Mutating a nanobody against a bacterial muconolactone isomerase domain-containing protein

Target sequence: MALFFVRATVTPPAGMPARTLYEIWDREAQAALKAMEAGVIKGLWKVAGQRVVIGILDLPDGDAIDQAIASLPIMQEMGPSVSWEVLPVRPYENFAADLRKAVSGS

Starting nanobody, numbered sequentially along the chain: EVQLVESGGGLVQAGESLRLSCAASGSIYDLFFWGWYRQPPGKQREGVAAIVLGVVPKYAESVKGRFAISKANAKNTVYLQMNSLRPEDTAVYYCKVFYGRTDYWGQGTQVTVSS

Nothing was measured at the bench; all structures and all changes in binding are computed predictions.

1. The mutant carrying Lys58→Arg in CDR2 and Phe98→Leu in CDR3 scored far below the starting design, which remained the baseline. Lys58 had only grazed the target's Ala38 and Val40, whereas Phe98 had rested against Gln30, Ala31 and Lys34 on a target helix. The mutant could not be placed reliably, so its contacts are unknown. Losing the broad ring seems the likelier cost, but neither mutation was tested alone.

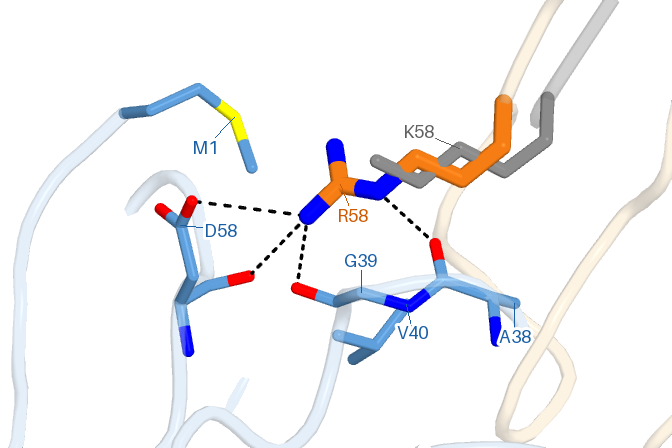
Lys58→Arg near the target's Ala38, Gly39 and Val40, with the old side chain in gray, the new one in orange and target residues in blue. Here and below, any dashes link polar atoms that lie close in one sampled model; the text follows the consensus of the predictions, so the two can differ.

2. With Tyr29→Trp in CDR1 and Asp103→Ser in CDR3, predicted affinity fell. Tyr29 had lain against the target's Gln76, and Asp103 had formed a salt bridge with its Lys34. No dependable pose emerged. Tryptophan needs more room than tyrosine, and serine has no charge to offer a lysine, so either could have contributed.

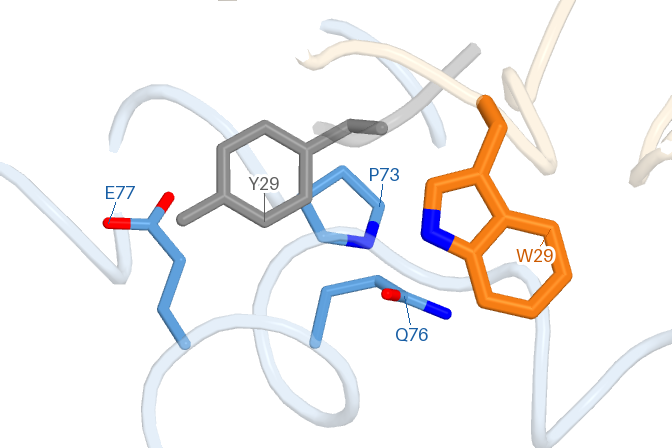
Tyr29→Trp, overlaid on the earlier pose, with the target's Pro73, Gln76 and Glu77.

3. Phe33→Tyr in CDR1, together with Phe98→Leu, was inferior to the baseline by the score. Phe33 had made no consistent contact with the target, so the only established contacts directly at stake were those of Phe98 with the target's Gln30, Ala31 and Lys34. The binding mode was again uncertain. Leucine at 98 had now appeared in two weaker-scoring mutants, which cast suspicion on it.

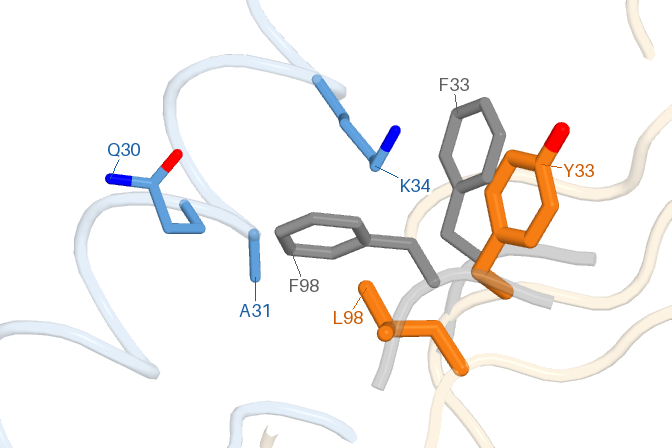
Phe98→Leu and Phe33→Tyr, with the target's Gln30, Ala31 and Lys34.

4. Computed binding went down when Val52→Phe in CDR2 was paired with Lys96→Glu in CDR3. Val52 had sat against a nonpolar patch formed by the target's Ala35, Ala38 and Val40, where a helix runs into a loop. Lys96 had been close to the like-charged target Lys34, so reversing its charge might have been expected to help. Without a credible pose, one can only suggest that phenylalanine crowded the patch and masked any benefit.

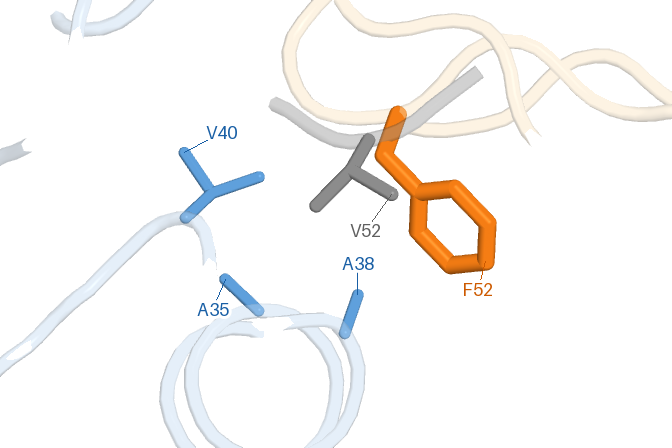
Val52→Phe beside the target's Ala35, Ala38 and Val40.

5. Combining Tyr29→Ser with Phe98→Leu decreased predicted affinity. Both mutations removed aromatic rings, one from the target's Gln76 and the other from its Gln30, Ala31 and Lys34, and the model found no convincing replacement arrangement. Leucine at 98 had now fared poorly with three different partners, making it a plausible common cause.

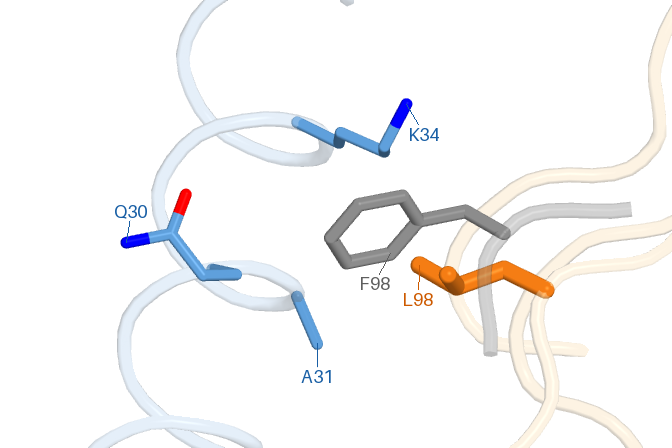
Phe98→Leu facing the target's Gln30, Ala31 and Lys34.

6. Phe98→His and Asp103→Tyr, both in CDR3, sent computed binding sharply down. The original residues had both engaged the target's Lys34, Phe98 by packing and Asp103 by charge. Histidine is smaller and more polar than phenylalanine, and tyrosine cannot form a salt bridge. The pair may have loosened both holds on that lysine, although the pose was too uncertain to show it.

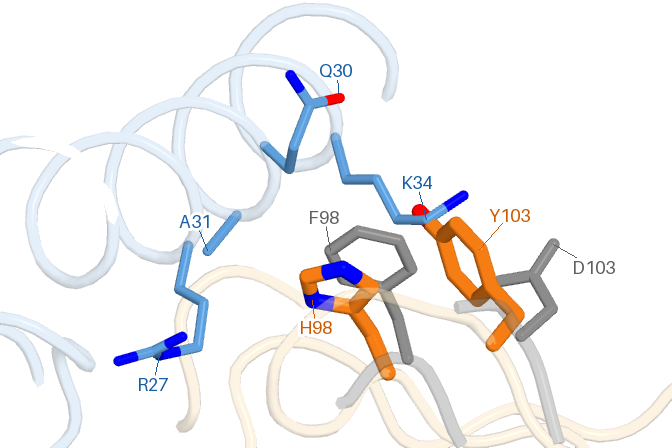
Phe98→His and Asp103→Tyr, overlaid on the earlier pose, with the target's Arg27, Gln30, Ala31 and Lys34.

7. A mutant with Tyr29→Pro and, in CDR2, Leu53→Glu scored below the baseline. Leu53 had nestled against the target's Ala35, Val40 and Ala68, while its backbone hydrogen-bonded to the target's Ser71. No trustworthy complex was obtained. Burying a carboxylate among nonpolar side chains is usually costly, and proline could also have bent CDR1 while giving up the tyrosine's contact with target Gln76.

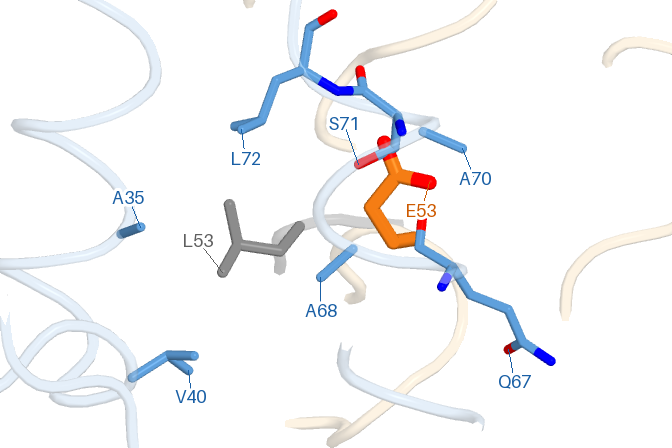
Leu53→Glu, overlaid on the earlier pose, among the target's Ala35, Val40, Ala68 and Ser71.

8. Tyr29→Asn with Phe33→Tyr left predicted affinity essentially unchanged, and neither was kept. Asn29 made a backbone hydrogen bond to the target's Gln76 in place of the tyrosine's packing. Tyr33, like Phe33, had no lasting contact, while the binder's Phe32 newly leaned on target Lys34. A ring at 29 was therefore dispensable in this setting, and the tolerance of Tyr33 pointed further toward Leu98 as the liability in mutant 3.

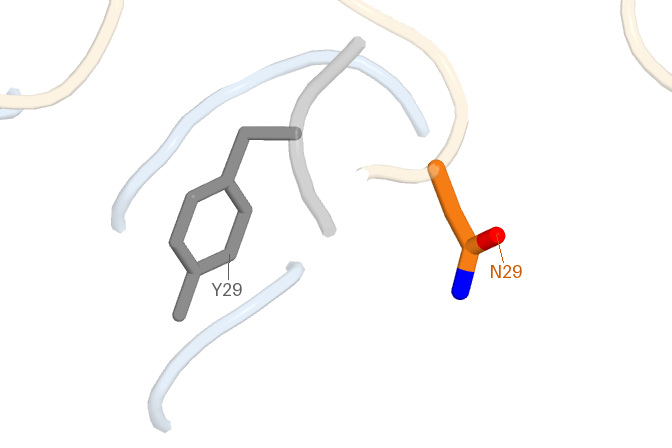
Tyr29→Asn, with the old binder overlaid on the new pose and no target residue near enough to be drawn.

9. Predicted affinity fell steeply with Gly100→Val and Asp103→Gln in CDR3. Gly100 had just brushed the target's Arg27 and Gln30, and Asp103 had paired with its Lys34. The mutant's position on the target was unresolved. Glycine permits backbone turns that branched valine resists, so the loop may have been distorted, and neutral glutamine also gave up the salt bridge.

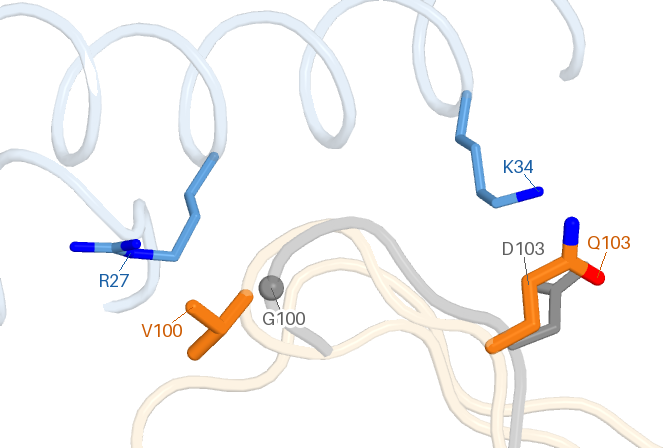
Gly100→Val and Asp103→Gln, overlaid on the earlier pose, with the target's Arg27 and Lys34.

10. The pairing of Leu53→Gly with Arg101→Asn in CDR3 was far inferior by the score. Glycine left nothing to fill the space by the target's Ala35, Val40 and Ala68. Arg101 had packed against and salt-bridged the target's Asp26, despite the nearby positive charge of target Arg27, and asparagine is shorter and uncharged. No reliable pose remained, perhaps because separate anchors were removed at once.

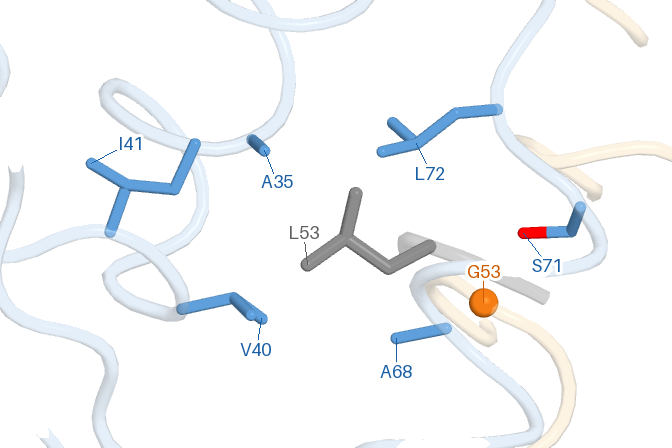
Leu53→Gly, with the target's Ala35, Val40, Ile41 and Ala68.

11. Phe33→Trp plus Phe98→Tyr scored about level with the baseline and was not adopted. Trp33 only just reached the target's Lys34, and Tyr98 skimmed its Arg27, Ala31 and Lys34 where phenylalanine had packed more closely. The binder's Lys58 gained a hydrogen bond to the backbone of target Ala38, while Asp103 lost its salt bridge. These changes may have offset one another; evidently that bridge was not indispensable.

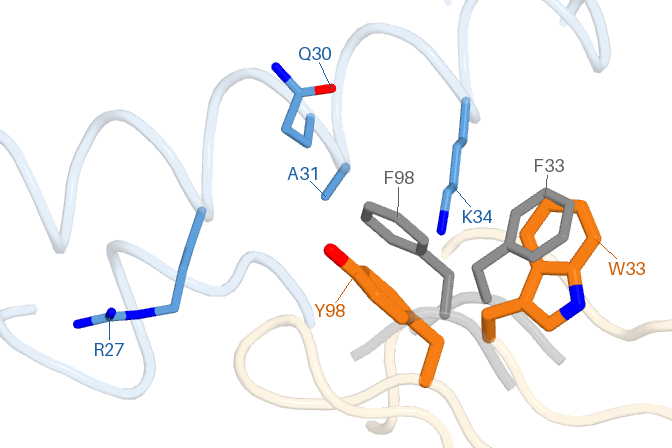
Phe98→Tyr and Phe33→Trp, with the target's Arg27, Gln30, Ala31 and Lys34.

12. With Asp30→Leu in CDR1 and Phe98→Asp, predicted affinity rose, and this mutant became the baseline. Asp98 still packed against the target's Lys34 and added a salt bridge to it. Leu30 lightly touched target Gln76, where Asp30 had made no stable contact. Elsewhere, the binder's Tyr99 settled against target Arg27 and Pro73, Lys58 hydrogen-bonded to the backbone of target Ala38, and Arg101 was no longer close to target Arg27. Position 98 thus did not require a ring. A complementary charge, which leucine and histidine had not offered, plausibly compensated, though Leu30 may share the credit.

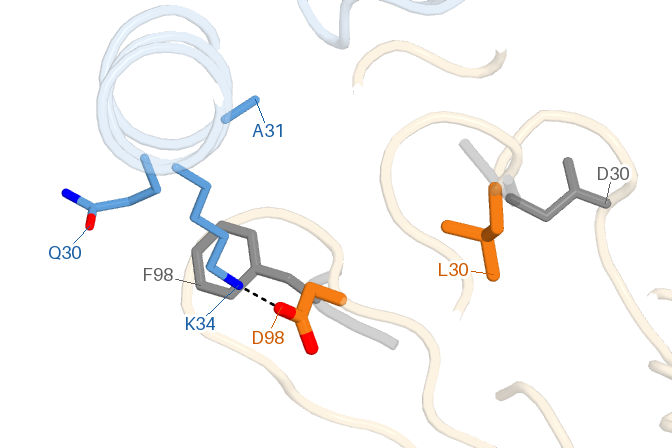
Phe98→Asp and Asp30→Leu, with the target's Gln30, Ala31 and Lys34.

13. Computed binding went up greatly with Phe32→Tyr in CDR1 and Arg101→Tyr, and both were carried forward. Phe32 had contacted the target's Ala31 and Lys34; Tyr32 kept Ala31 and reached Ser71 and Pro73, spanning two target helices. Tyr101 exchanged the salt bridge to target Asp26 for hydrogen bonds to Asp26 and Gln30, still packing on both. The binder's Phe33 now met target Lys34, and Val55 met target Ala64. The wider coverage seems to have outweighed losing the Asp103 salt bridge and the Leu53 backbone hydrogen bond.

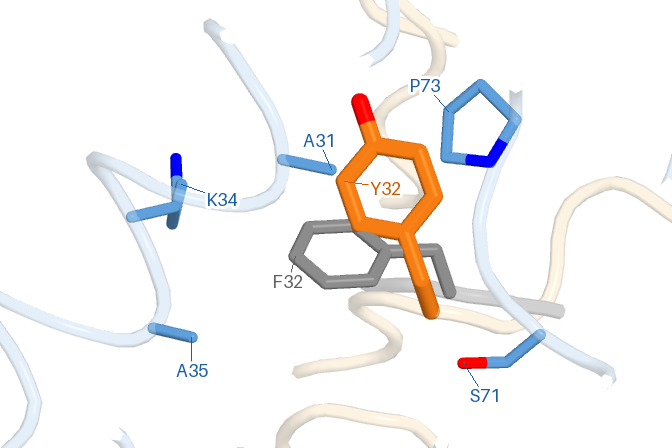
Phe32→Tyr, with the target's Ala31, Lys34, Ser71 and Pro73.

14. Gly54→Asn in CDR2, with the reversion Tyr101→Arg, increased predicted affinity and gave a new baseline. Gly54 had scarcely touched the target's Ser71; Asn54 packed against it and hydrogen-bonded to the backbone of target Gln67, a job suited to a short amide. Arg101 traded the tyrosine's hydrogen bonds for its former salt bridge with target Asp26. The binder's Leu30 came against target Ser71, Leu53 shifted from target Val40 to Ile41, and Lys58 stopped packing on target Ala38. With arginine restored, the net gain over mutant 12 belonged to Tyr32 and Asn54 together.

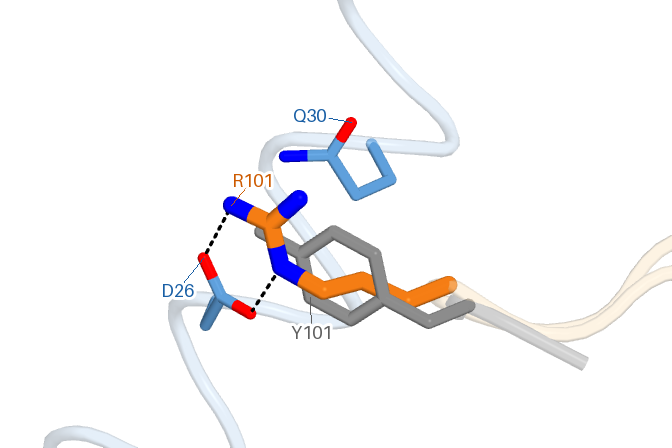
Tyr101→Arg beside the target's Asp26 and Gln30.

15. The mutant bearing Tyr29→His and, in CDR3, Tyr99→Ile scored far below the baseline. Tyr29 had covered the target's Gln76 and Glu77, while Tyr99 had lain against its Arg27, Pro73 and Glu77 and hydrogen-bonded to Glu77. Neither replacement held a persistent contact. The binder's Leu30 moved onto Gln76 and Glu77 and Leu53 regained its backbone bond to target Ser71, but Leu30 and Tyr32 left Ser71, and Leu53 left target Ile41. Isoleucine has neither a flat face nor a hydroxyl, so position 99 may explain much of the loss.

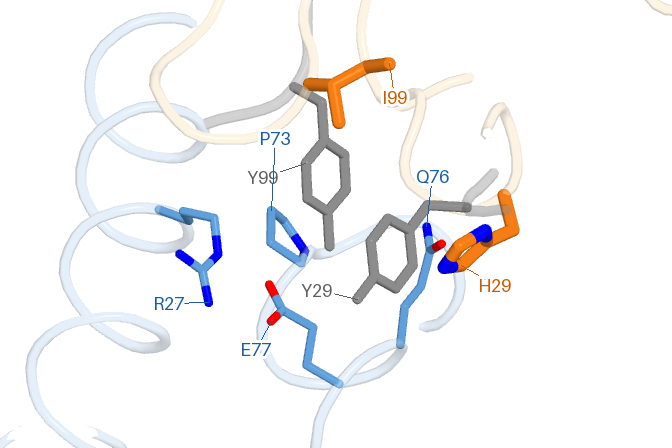
Tyr99→Ile and Tyr29→His, with the target's Arg27, Pro73, Gln76 and Glu77.

16. Leu53→Phe with Tyr99→Glu brought a large decrease in predicted affinity, and the model could not settle on a pose. Leu53 had fitted among the target's Ala35, Ile41 and Ala68, a space possibly too tight for a rigid ring. Glutamate at 99 removed the tyrosine's packing surface and would have brought a negative charge near target Glu77. Either could account for the result.

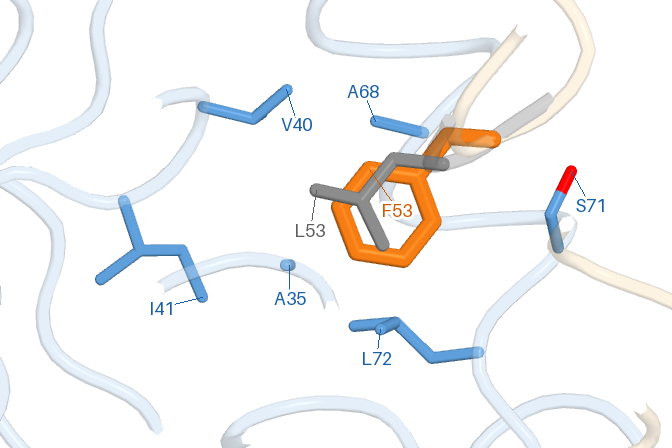
Leu53→Phe among the target's Ala35, Val40, Ile41 and Ala68.

17. When Phe33→Val accompanied Arg101→Tyr, computed binding went down markedly. Val33 lost the contact that Phe33 had made with the target's Lys34, while Tyr101 again replaced the salt bridge with hydrogen bonds to target Asp26 and Gln30. The binder's Lys58 regained packing on target Ala38, but Tyr29, Leu30 and Leu53 came away from the target's Gln76, Ser71 and Ile41, respectively. Since Tyr101 had served in mutant 13, valine was the stronger suspect, perhaps because a large ring at 33 also supports the neighboring loops.

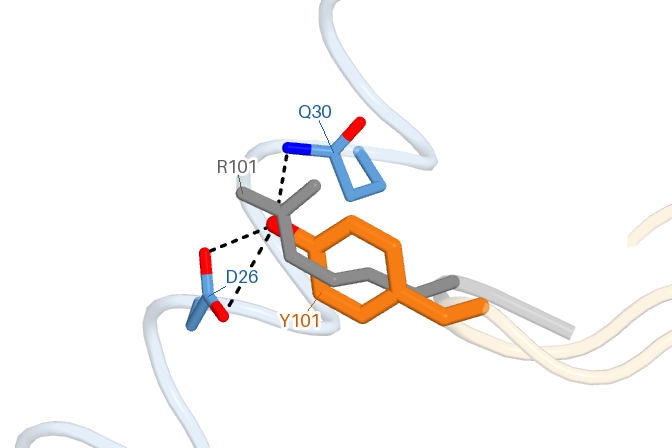
Arg101→Tyr beside the target's Asp26 and Gln30.

18. Leu30→Ile with Asn54→Arg was inferior to the baseline by the score. Ile30 preserved the leucine's packing on the target's Ser71 and its backbone hydrogen bond to Gln76, and added packing on Gln76. Arg54 still touched target Ser71 but lost the hydrogen bond to the backbone of Gln67, and the binder's Leu53 slipped off target Ile41. The contacts pointed toward position 54, where arginine may have been too long to reproduce the asparagine's bond.

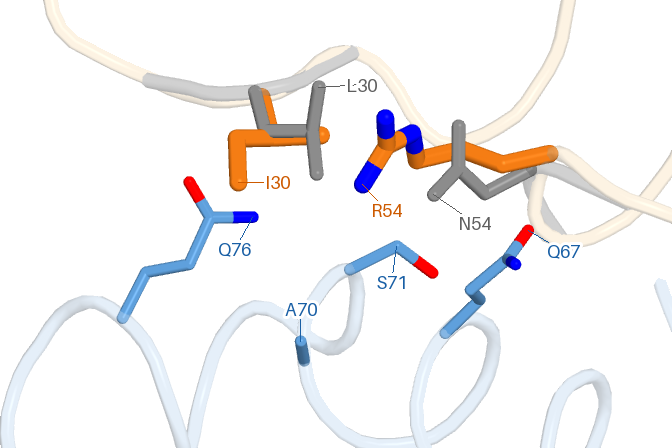
Leu30→Ile and Asn54→Arg, with the target's Gln67, Ala70, Ser71 and Gln76.

The best design overall was mutant 14, carrying Asp30→Leu, Phe32→Tyr, Gly54→Asn and Phe98→Asp. It scored far above the starting nanobody, and its interface was modelled with confidence.

Final sequence: EVQLVESGGGLVQAGESLRLSCAASGSIYLLYFWGWYRQPPGKQREGVAAIVLNVVPKYAESVKGRFAISKANAKNTVYLQMNSLRPEDTAVYYCKVDYGRTDYWGQGTQVTVSS

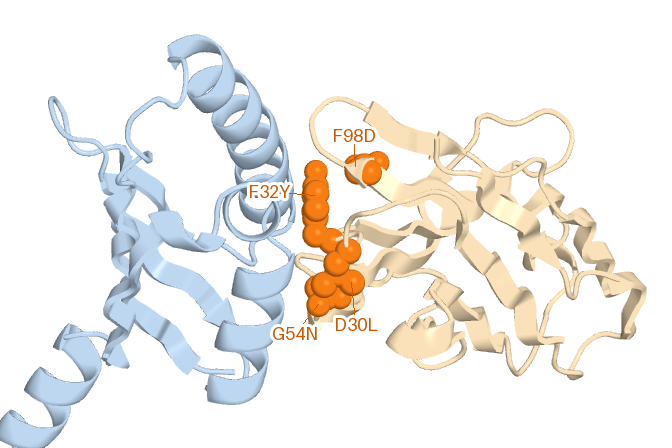
The final complex, with the target in pale blue, the binder in pale orange and side chains that differ from the start as orange spheres.

For this target, the predictions favored a binder that spanned its helices with a mix of charges, rings and compact nonpolar groups. Along the helix carrying target Asp26 and Lys34, they favored complementary charges: binder Arg101 for the aspartate, with tyrosine a workable alternative, and Asp98 for the lysine, flanked by an aromatic residue at 33. Around the target's Pro73, Gln76 and Glu77, they favored binder tyrosines at 32 and 99, supported by Tyr29 and an aliphatic residue at 30. The nonpolar patch of target Ala35, Ala38, Val40, Ile41 and Ala68 suited the binder's Val52, Leu53 and Val56, with Asn54 and Lys58 hydrogen-bonding to target backbone at its edges.

The predictions disfavored mutants with phenylalanine at binder position 52 or 53, glutamate or glycine at 53, arginine at 54, valine at 33 or 100, leucine or histidine at 98, and isoleucine or glutamate at 99. Because every mutation was made with a partner, these preferences for single positions remain inferences.